# A nanobody against a Sphingomonadaceae winged helix-turn-helix regulator

The target was a winged helix-turn-helix transcriptional regulator from Sphingomonadaceae, possibly just one domain of the full protein. The site was mostly helical, with one stretch near the C-terminus and another, earlier in the chain, that included an arginine-bearing loop.

Target sequence: MCVETNLIGDVPLRQAESDEIFHHLTRRWVLQILMALNSRQMRFTCLRRAIPKVSANVLTARLRELETARLITRTNLPPPTVYQVYELGPLAQDLRPALDHLEHWKLHLSEFNRSTPLDDEQ

Starting nanobody (VHH): EVQLVESGGGLVQPGGSLRLSCAASGRTFSNNKMGWFRQAPGKGRELVASINSLGNLTYYPDSVEGRFTISRDNAKRMVYLQMNSLRAEDTAVYYCAADVYGYDPDFVGYWGQGTQVTVSS

A model of the two together, with the target as the first chain:
């Protein structure tokens, strides 16, 4: 049985900071962004292609929020490529095994859909 | 930059086996999700196996599941594809791929030059 407690005011500072960072994981598109960057660093345009339903404005806002939370970083590539890329930041490194499992699950969903033809008359 | 060199392709009879190897050089190999794609004549590249950076999660499409096994040795910077029970439809150029995301070849970060596998009686 879950014991209900009154959490008023005195959440330790470190716990409050981790709760705030964790809340970023629940925002729309954040999981997809982190899963894409778990595979490799990506430019903005590559992230948009990996998440085709996200608008440019929403993606920009999410990337800024994640960068501020240190869940991702933005870096300049060394020559000959000189454009900026995003990659998983230091606070997200320990998430990699969980992101791997989510991608693995997602890949199996895709194979299930290909092996079970959609009954679509439209 | 990552450089990938495949080896182990060749001609084999139906029902036979081959083992492909991929040697990776360049930046840190241990953070890369790796995979093998194949391209039959007139077709696009399709994923046949992938493996995460730790080596503990593998994926295979139904067409090769149970017959192909991907593995990696991070200390030696090697990726392998063991292909058993080969069929004529497995005939293709096989490419080692680094920085694999999903099954889509358009998101692959680096490609090898490919090695030909021909299954013919």
């Amino acid at each position: 049985m879950c014991v209900e407690t009154n959490l008023i005011g005195d959440v330790p500072l470190r716990q409050a900071e981790s709760d705030e960072i964790f809340h970023h994981l629940t925002r729309r598109w954040v999981l997809q962004i982190l899963m894409a960057l778990n595979s490799r660093q990506m430019r903005f345009t590559c992230l948009r292609r990996a998440i085709p339903k996200v608008s440019a404005n929403v993606l920009t806002a999410r990337l800024r929020e994640l960068e501020t939370a240190r869940l991702i970083t933005r870096t300049n590539l060394p020559p000959p490529t000189v454009y900026q890329v995003y990659e998983l930041g230091p606070l997200a490194q320990d998430l990699r095994p969980a992101l791997d499992h989510l991608e693995h699950w997602k890949l199996h969903l895709s194979e299930f859909n290909r092996s079970t033809p959609l009954d679509d008359e439209q | 930059e990552v450089q990938l060199v495949e080896s182990g392709g060749g001609l084999v009879q139906p029902g036979g086996s081959l083992r492909l190897s991929c040697a990776a050089s360049g930046r840190t190999f241990s953070n890369n999700k790796m995979g093998w794609f194949r391209q039959a004549p007139g077709k696009g590249r399709e994923l046949v196996a992938s493996i995460n950076s730790l080596g503990n999660l593998t994926y295979y499409p139904d067409s090769v599941e149970g017959r192909f096994t991907i593995s990696r040795d991070n200390a030696k910077r090697m990726v392998y594809l063991q292909m058993n029970s080969l069929r004529a439809e497995d005939t293709a150029v096989y490419y080692c791929a680094a920085d694999v995301y999903g099954y889509d070849p358009d998101f692959v970060g680096y490609w090898g030059q490919g090695t030909q596998v021909t299954v013919s009686s």

Both chains are numbered sequentially, without an antibody numbering scheme. Every structure and effect described here was computed, and none comes from a binding measurement.

At the start, the binder's CDR2 lay along the target helix running from Asp100 to Glu111. CDR3 touched that helix too, and reached across to the target's Ala36, Arg40 and Arg49. Each mutant was made from the best design so far, called the current lead, and compared with it. Both chains have a residue 107, so watch which one is meant.

## CDR2 beside target Asp100

The first mutant carried glycine in place of binder Ser53 and phenylalanine in place of Leu54. The serine had only grazed target Asp100, and the leucine had only grazed target Pro97. The pair was predicted to leave binding about the same, so the starting design stayed the lead. Phe54 settled against Pro97, Gly53 made no lasting contact, and binder Tyr103 came away from target Ser110. Any benefit from the new ring may have been too small to matter, or offset elsewhere.

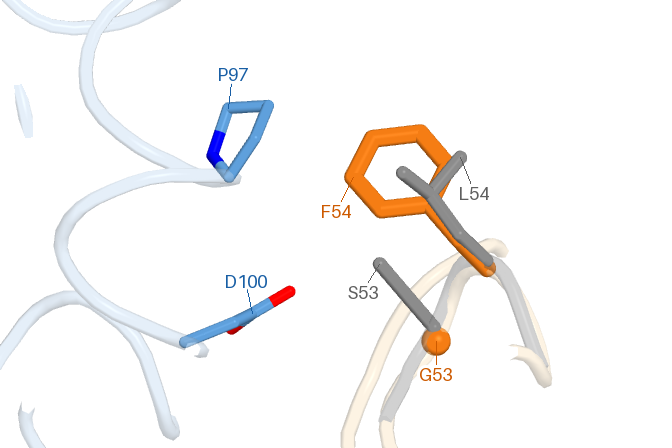
Glycine in place of binder Ser53 and phenylalanine in place of Leu54 near target Pro97 and Asp100, with old side chains gray, new ones orange and target residues blue. Dashes in these pictures mark polar contacts in a single prediction; the text goes by what most predictions agree on, which may be fewer bonds.

Next came valine in place of binder Leu57, which rested on target Asp100, His101 and His104. This was predicted to weaken binding and was dropped. Valine kept the same neighbors, but binder Tyr59 lost its packing and hydrogen bond with target Glu111, while binder Tyr101 picked up target Ala50. The shorter, beta-branched side chain may have changed how CDR2 sat on the helix.

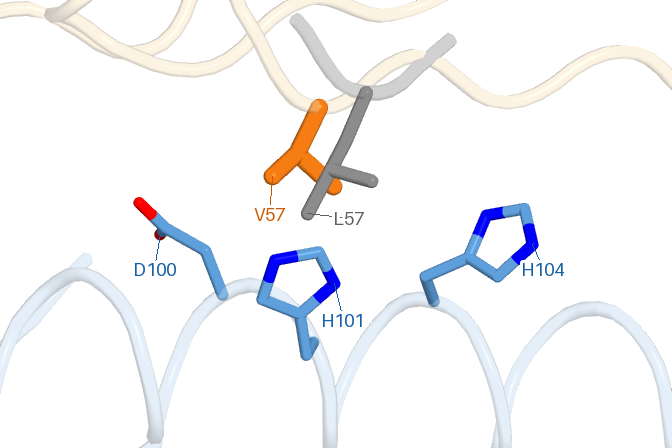
Valine in place of binder Leu57, with target Asp100, His101 and His104.

## CDR3 around target Arg40

Leucine was then tried in place of binder Phe107. The phenylalanine ring lay against target Cys46, Arg49 and Ala50, and its backbone hydrogen-bonded to Arg40. The substitution was computed to be favorable, and this mutant became the current lead.

Leucine kept the backbone bond and the contacts with Arg49 and Ala50, though not Cys46 in this model. Nearby, binder Asp104 formed a salt bridge with target Arg49, Asp106 leaned on the same arginine, and Tyr101 reached target Ala50. Binder Asn52 stopped packing against target Asp100. A smaller hydrophobic residue probably let the rest of CDR3 settle closer.

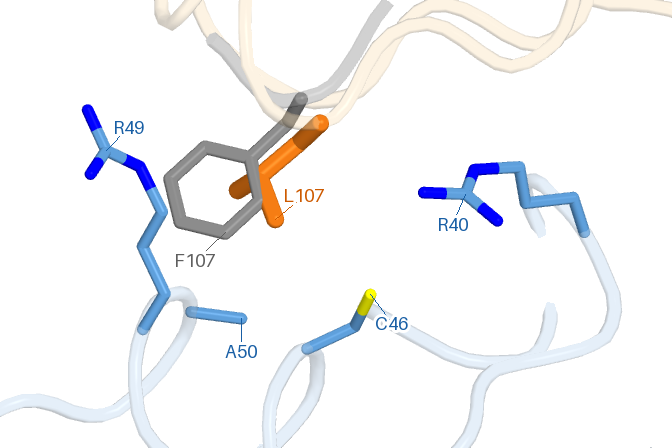
Leucine in place of binder Phe107, with target Arg40, Cys46, Arg49 and Ala50.

Another CDR3 mutant combined asparagine in place of Asp99 with tyrosine in place of Gly102. The aspartate had sat against target Arg40, and the glycine backbone had hydrogen-bonded to target Glu103. Together they were predicted to weaken binding greatly, and neither was kept. No reliable bound structure emerged, so there were no new contacts to read. Removing a negative charge beside an arginine could have been costly, as could forcing a ring into a glycine's space, but the two effects could not be separated.

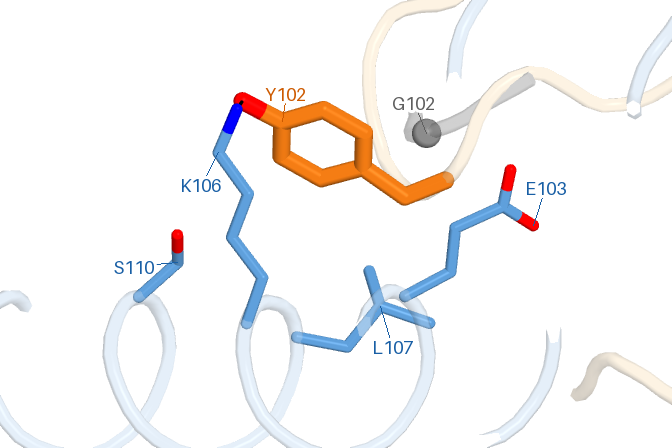
Tyrosine in place of binder Gly102, with target Glu103, Lys106, Leu107 and Ser110.

## CDR2 beside target His104 and Leu107

Tyrosine in place of binder Ser50 was paired with isoleucine in place of Thr58. The serine scarcely reached target Leu107, while the threonine used its backbone to hydrogen-bond with target His104. This mutant was predicted to strengthen binding and took over as the lead, with both substitutions carried forward.

Tyr50 packed against target Leu107, and Ile58 preserved the backbone bond. Binder Lys33 gained a salt bridge with target Asp100 and a contact with Ser39, and the backbone of binder Val100 bonded to Ser39 too. Hydrogen bonds from binder Asn52 to target Asp100 and from Gly102 to target Glu103 disappeared. Covering a leucine with an aromatic ring is a plausible source of the gain, although neither substitution was tested alone.

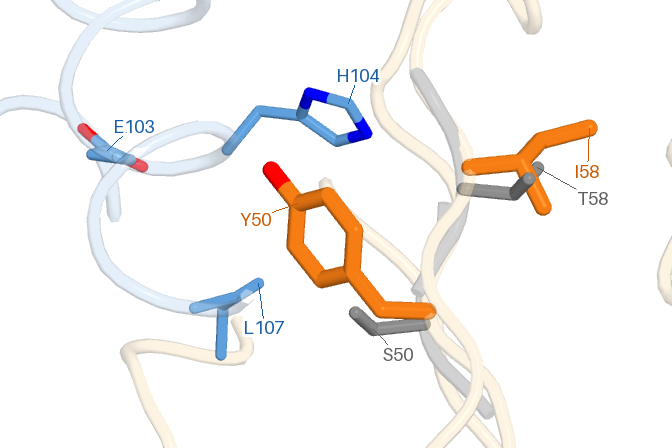
Tyrosine in place of binder Ser50 and isoleucine in place of Thr58, with target Glu103, His104 and Leu107.

## Around target Arg49 and the Leu107 to Glu111 stretch

Binder Asp104 lay against target Arg49 and formed a salt bridge with it. Glutamate in its place was computed to be unfavorable, and the aspartate stayed. Glu104 held no consistent contact with the target, although binder Gly102 regained its bond to target Glu103. The charge was unchanged, so the extra methylene probably put the carboxylate in a poorer position.

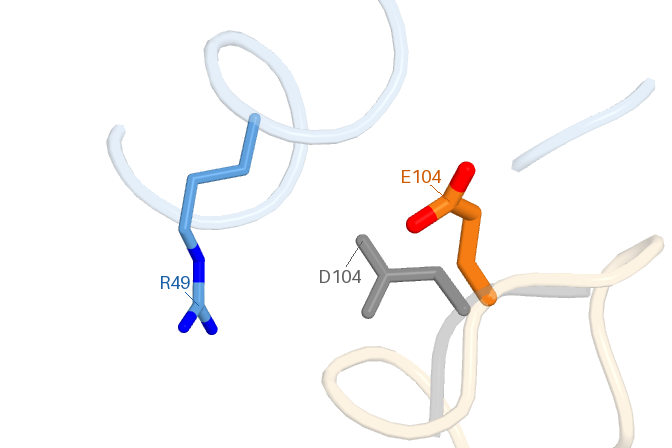
Glutamate in place of binder Asp104, with target Arg49.

The following mutant had phenylalanine in place of binder Tyr59 and tryptophan in place of Asp106. The tyrosine covered target Leu107, His108 and Glu111 and hydrogen-bonded to Glu111. The aspartate by now had its own salt bridge with target Arg49, as well as packing there. Predicted binding hardly moved, and the lead was retained. Phe59 kept the packing without the hydrogen bond, binder Tyr103 bonded to Glu111 instead, and Trp106 lay against target Cys46 and Arg49. The new contacts may have roughly repaid the lost polar ones.

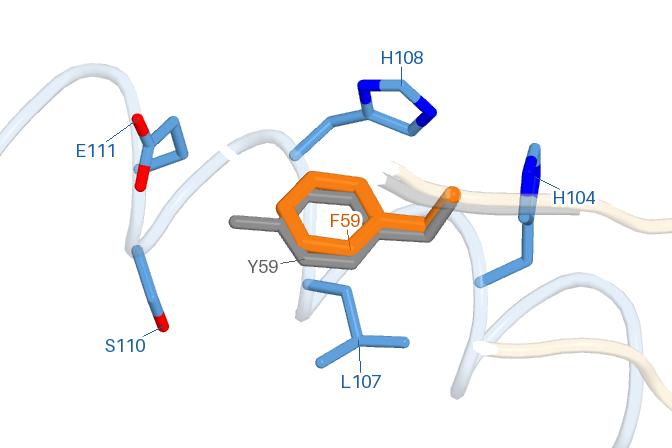
Phenylalanine in place of binder Tyr59, with target His104, Leu107, His108, Ser110 and Glu111.

Tryptophan in place of binder Asp106 was also tried alone, again replacing a salt-bridge partner of target Arg49. It too was computed to be about neutral and was not adopted. The indole rested on Arg49, and binder Asp104 lost its packing there. A ring against the arginine apparently served as well as the charge had. Comparing these two mutants also suggested that the hydroxyl of Tyr59 contributed little.

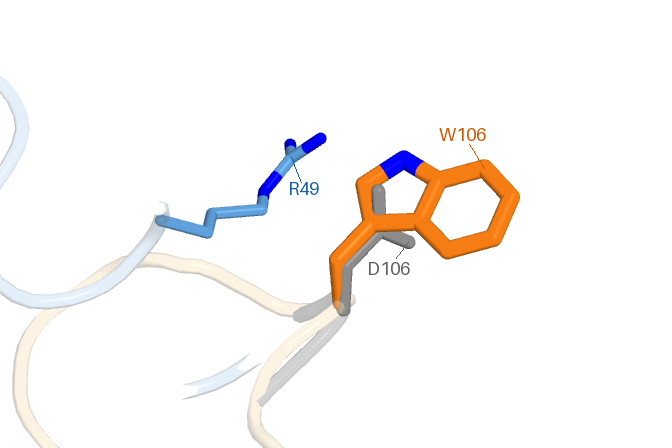
Tryptophan in place of binder Asp106, with target Arg49.

Alanine in place of binder Tyr50 came together with phenylalanine in place of binder Leu107. Tyr50 had been resting on the target's Leu107. The binder's leucine touched target Cys46, Arg49 and Ala50 in the lead's model, with its backbone bonded to Arg40. The combination was computed to be strongly unfavorable and was discarded.

Phe107 made the same contacts as the leucine, but Ala50 of the binder no longer held the target. Binder Ile58 and Tyr103 lost hydrogen bonds to target His104 and Leu107, respectively, and Lys33 left target Ser39, while Gly102 recovered its bond to target Glu103. Phenylalanine had already compared poorly with leucine here, and removing the ring at position 50 probably added to the cost.

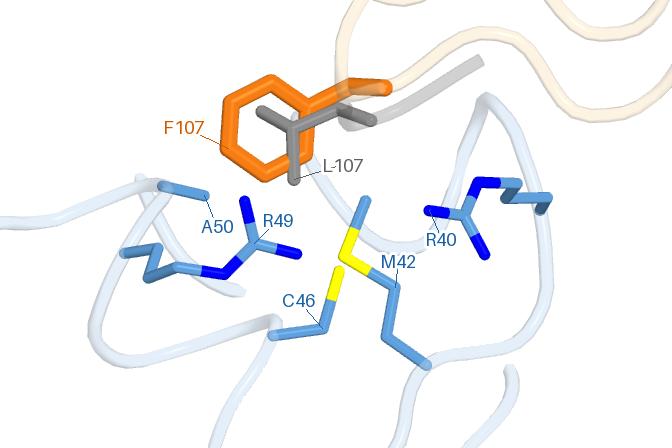
Phenylalanine in place of binder Leu107, with target Arg40, Met42, Cys46, Arg49 and Ala50.

Phenylalanine in place of binder Tyr59 was next combined with histidine in place of Tyr103. Tyr59 made its usual contacts with target Leu107, His108 and Glu111. Tyr103 packed on target Leu107 and Ser110, hydrogen-bonding to the backbone of the former and also to the latter. No clear change in binding was predicted, so the lead stood. Phe59 again kept the packing and gave up the Glu111 bond. His103 held on to target Leu107 but not Ser110, while binder Asp104 and Leu107 lost packing with target Arg49 and Cys46, respectively. Both positions seemed to tolerate a different ring.

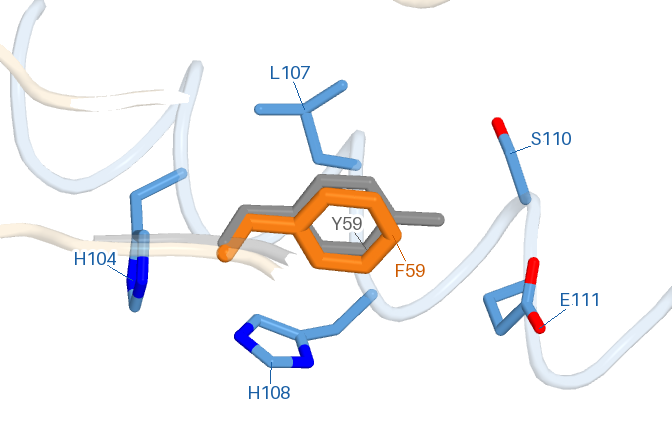
Phenylalanine in place of binder Tyr59, shown with target His104, Leu107, His108, Ser110 and Glu111.

A further mutant put glutamate in place of binder Tyr59 and alanine in place of Gly102. The tyrosine spanned target Leu107, His108 and Glu111, whereas the glycine only brushed target Leu107. Binding was predicted to weaken sharply, and both were rejected. The complex could not be modelled with confidence. Glutamate would have removed the ring and brought a negative charge toward Glu111, but even a methyl group at position 102 might have crowded the loop, so the cause remained open.

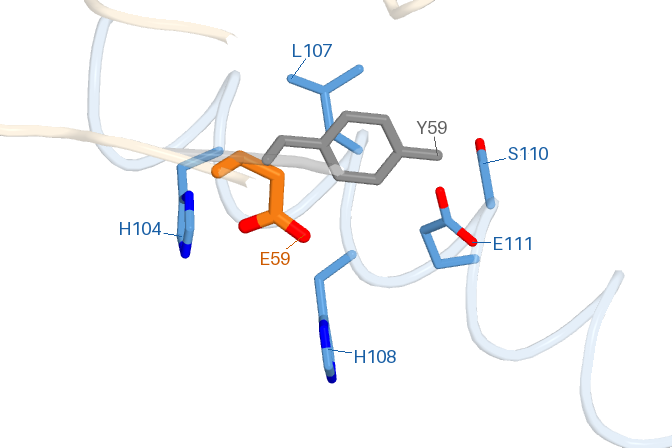
Glutamate in place of binder Tyr59, with target His104, Leu107, His108, Ser110 and Glu111.

Histidine in place of binder Tyr103 was then paired with tyrosine in place of Asp106. Tyr103 had packed and hydrogen-bonded at target Leu107 and Ser110, and Asp106 had been salt-bridged to target Arg49. The calculation found this pair favorable, making it the current lead.

This time His103 kept all of the tyrosine's contacts, including those with Ser110. Tyr106 lay on Arg49 without a salt bridge. An aromatic face can sit well against arginine, but tryptophan there had been neutral, as had His103 alongside Phe59. The contacts did not explain the gain, and neither substitution could be credited alone.

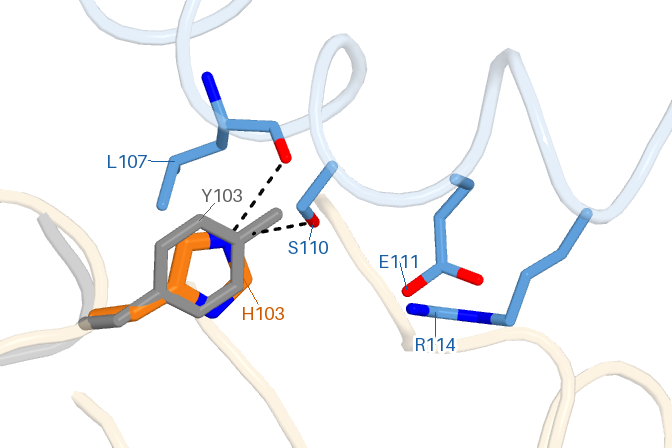
Histidine in place of binder Tyr103, with target Leu107, Ser110, Glu111 and Arg114.

## CDR3 from target Met35 to Ala50

Arginine was tested in place of binder Asp99, the neighbor of target Arg40. It was predicted to weaken binding severely, leaving the lead unchanged. No trustworthy pose was found. A long, positive side chain beside Arg40 would be expected to bring repulsion and crowding. The earlier Asn99 mutant also fit a need for aspartate here, though it carried a second substitution.

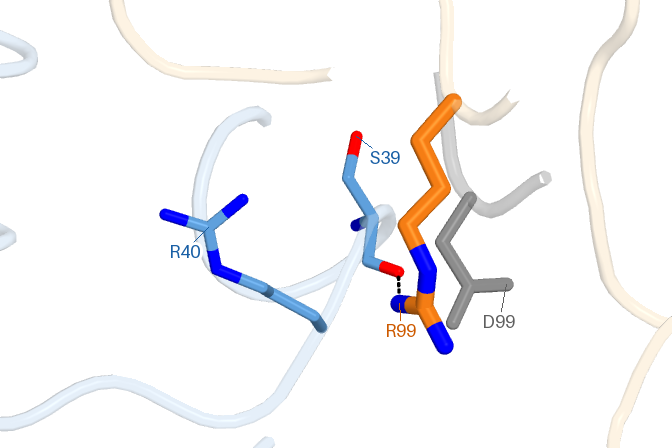
Arginine in place of binder Asp99, with target Ser39 and Arg40.

Binder Tyr101 nestled among target Met35, Ala36, Ser39, Ala50 and Glu103. Putting tryptophan in its place was computed to be unfavorable, and the tyrosine was kept. Trp101 touched the same residues except Ser39. The broader indole probably fitted this space less well, since its extra bulk brought no new partner.

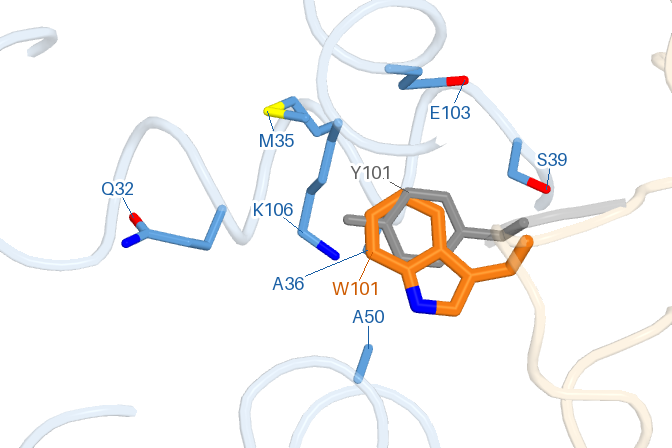
Tryptophan in place of binder Tyr101, with target Gln32, Met35, Ala36, Ser39, Ala50, Glu103 and Lys106.

Tryptophan in place of Tyr101 was also combined with glutamate in place of Asp104, changing both the binder's ring in that pocket and its salt-bridge partner for target Arg49. A large loss of binding was predicted, and the mutant was set aside. Trp101 again missed target Ser39, Glu104 again found no stable partner, and binder His103 lost its hydrogen bond to target Ser110. Each substitution had been unfavorable alone, and their costs appeared to accumulate.

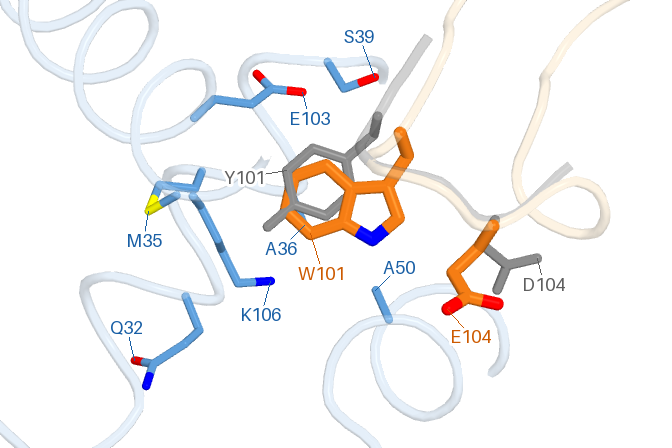
Tryptophan in place of binder Tyr101 and glutamate in place of Asp104, with target residues including Met35, Ala36, Ser39, Ala50 and Glu103.

Valine in place of binder Tyr50 was tried with glutamate in place of binder Leu107. The tyrosine had covered target Leu107, and the binder's leucine had packed on target Arg49 and Ala50 while its backbone bonded to Arg40. This mutant was computed to be highly unfavorable and was not kept.

Val50 still touched target Leu107, but Glu107 made no persistent contact despite the arginines in that region. Binder Val100 lost its bond to target Ser39, and Tyr101 and Asp62 lost packing with target Glu103 and Glu111, respectively. Binder His103 gained target Glu111 and Arg114, and Asn52 bonded to target Asp100 again. This suggested a shifted pose, perhaps from losing a hydrophobic anchor, though the smaller residue at position 50 may have contributed.

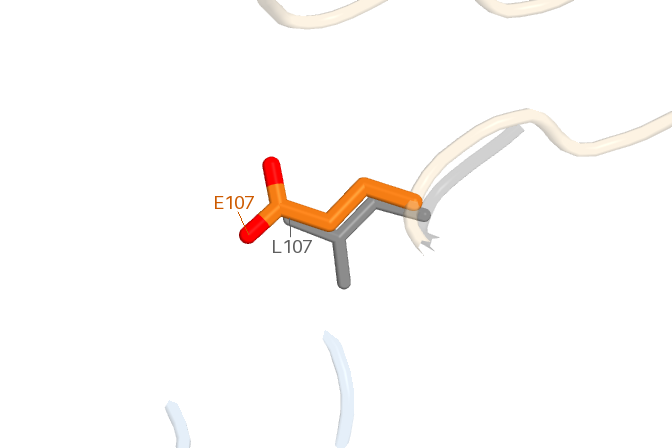
Glutamate in place of binder Leu107, with the previous binder superimposed on the new pose and no target residues drawn.

## What this target wants from a binder

The best design carried Tyr50, Ile58, His103, Tyr106 and Leu107 as its changes from the start. It was predicted to bind far more strongly than the starting nanobody, and its interface was modelled with confidence.

Final sequence: EVQLVESGGGLVQPGGSLRLSCAASGRTFSNNKMGWFRQAPGKGRELVAYINSLGNLIYYPDSVEGRFTISRDNAKRMVYLQMNSLRAEDTAVYYCAADVYGHDPYLVGYWGQGTQVTVSS

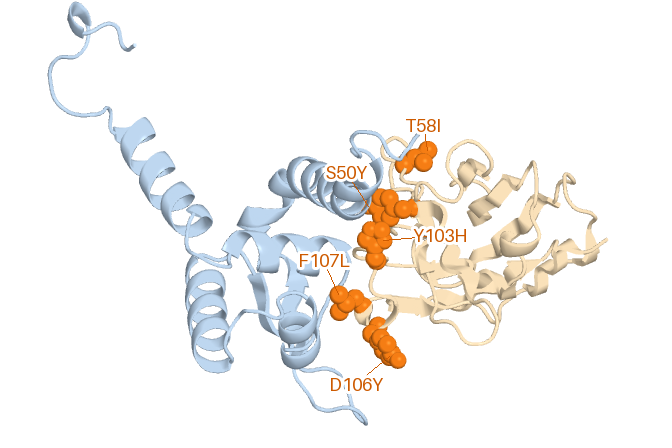
The whole final complex, with the target pale blue, the binder pale orange and side chains that differ from the start shown as orange spheres.

Along the target helix from Asp100 to Glu111, the predictions favored hydrophobic and aromatic cover. That meant leucine over valine at binder position 57, and rings at 50, 59 and 103 around target Leu107. Tyrosine at 50 was supported only by paired substitutions, phenylalanine could stand in at 59, and either tyrosine or histidine suited 103. Binder Lys33 supplied a salt bridge to target Asp100, and Ile58 a backbone bond to His104, though neither was probed alone.

On the other side of the site, the predictions favored a close fit: tyrosine at binder position 101 near target Ala36 and Ser39, and leucine at 107 against target Arg49 and Ala50. They preferred aspartate at 99 beside target Arg40 and at 104 for the salt bridge with Arg49. Position 106 accepted an aromatic ring in place of its charge.

The substitutions to avoid, by these calculations, were arginine at 99, the longer acid at 104, and extra bulk at 101 or 107. Small residues at 50, glutamate at 59 or 107, and any side chain at Gly102 also deserved caution, although each appeared only alongside another substitution in mutants predicted to bind much more weakly.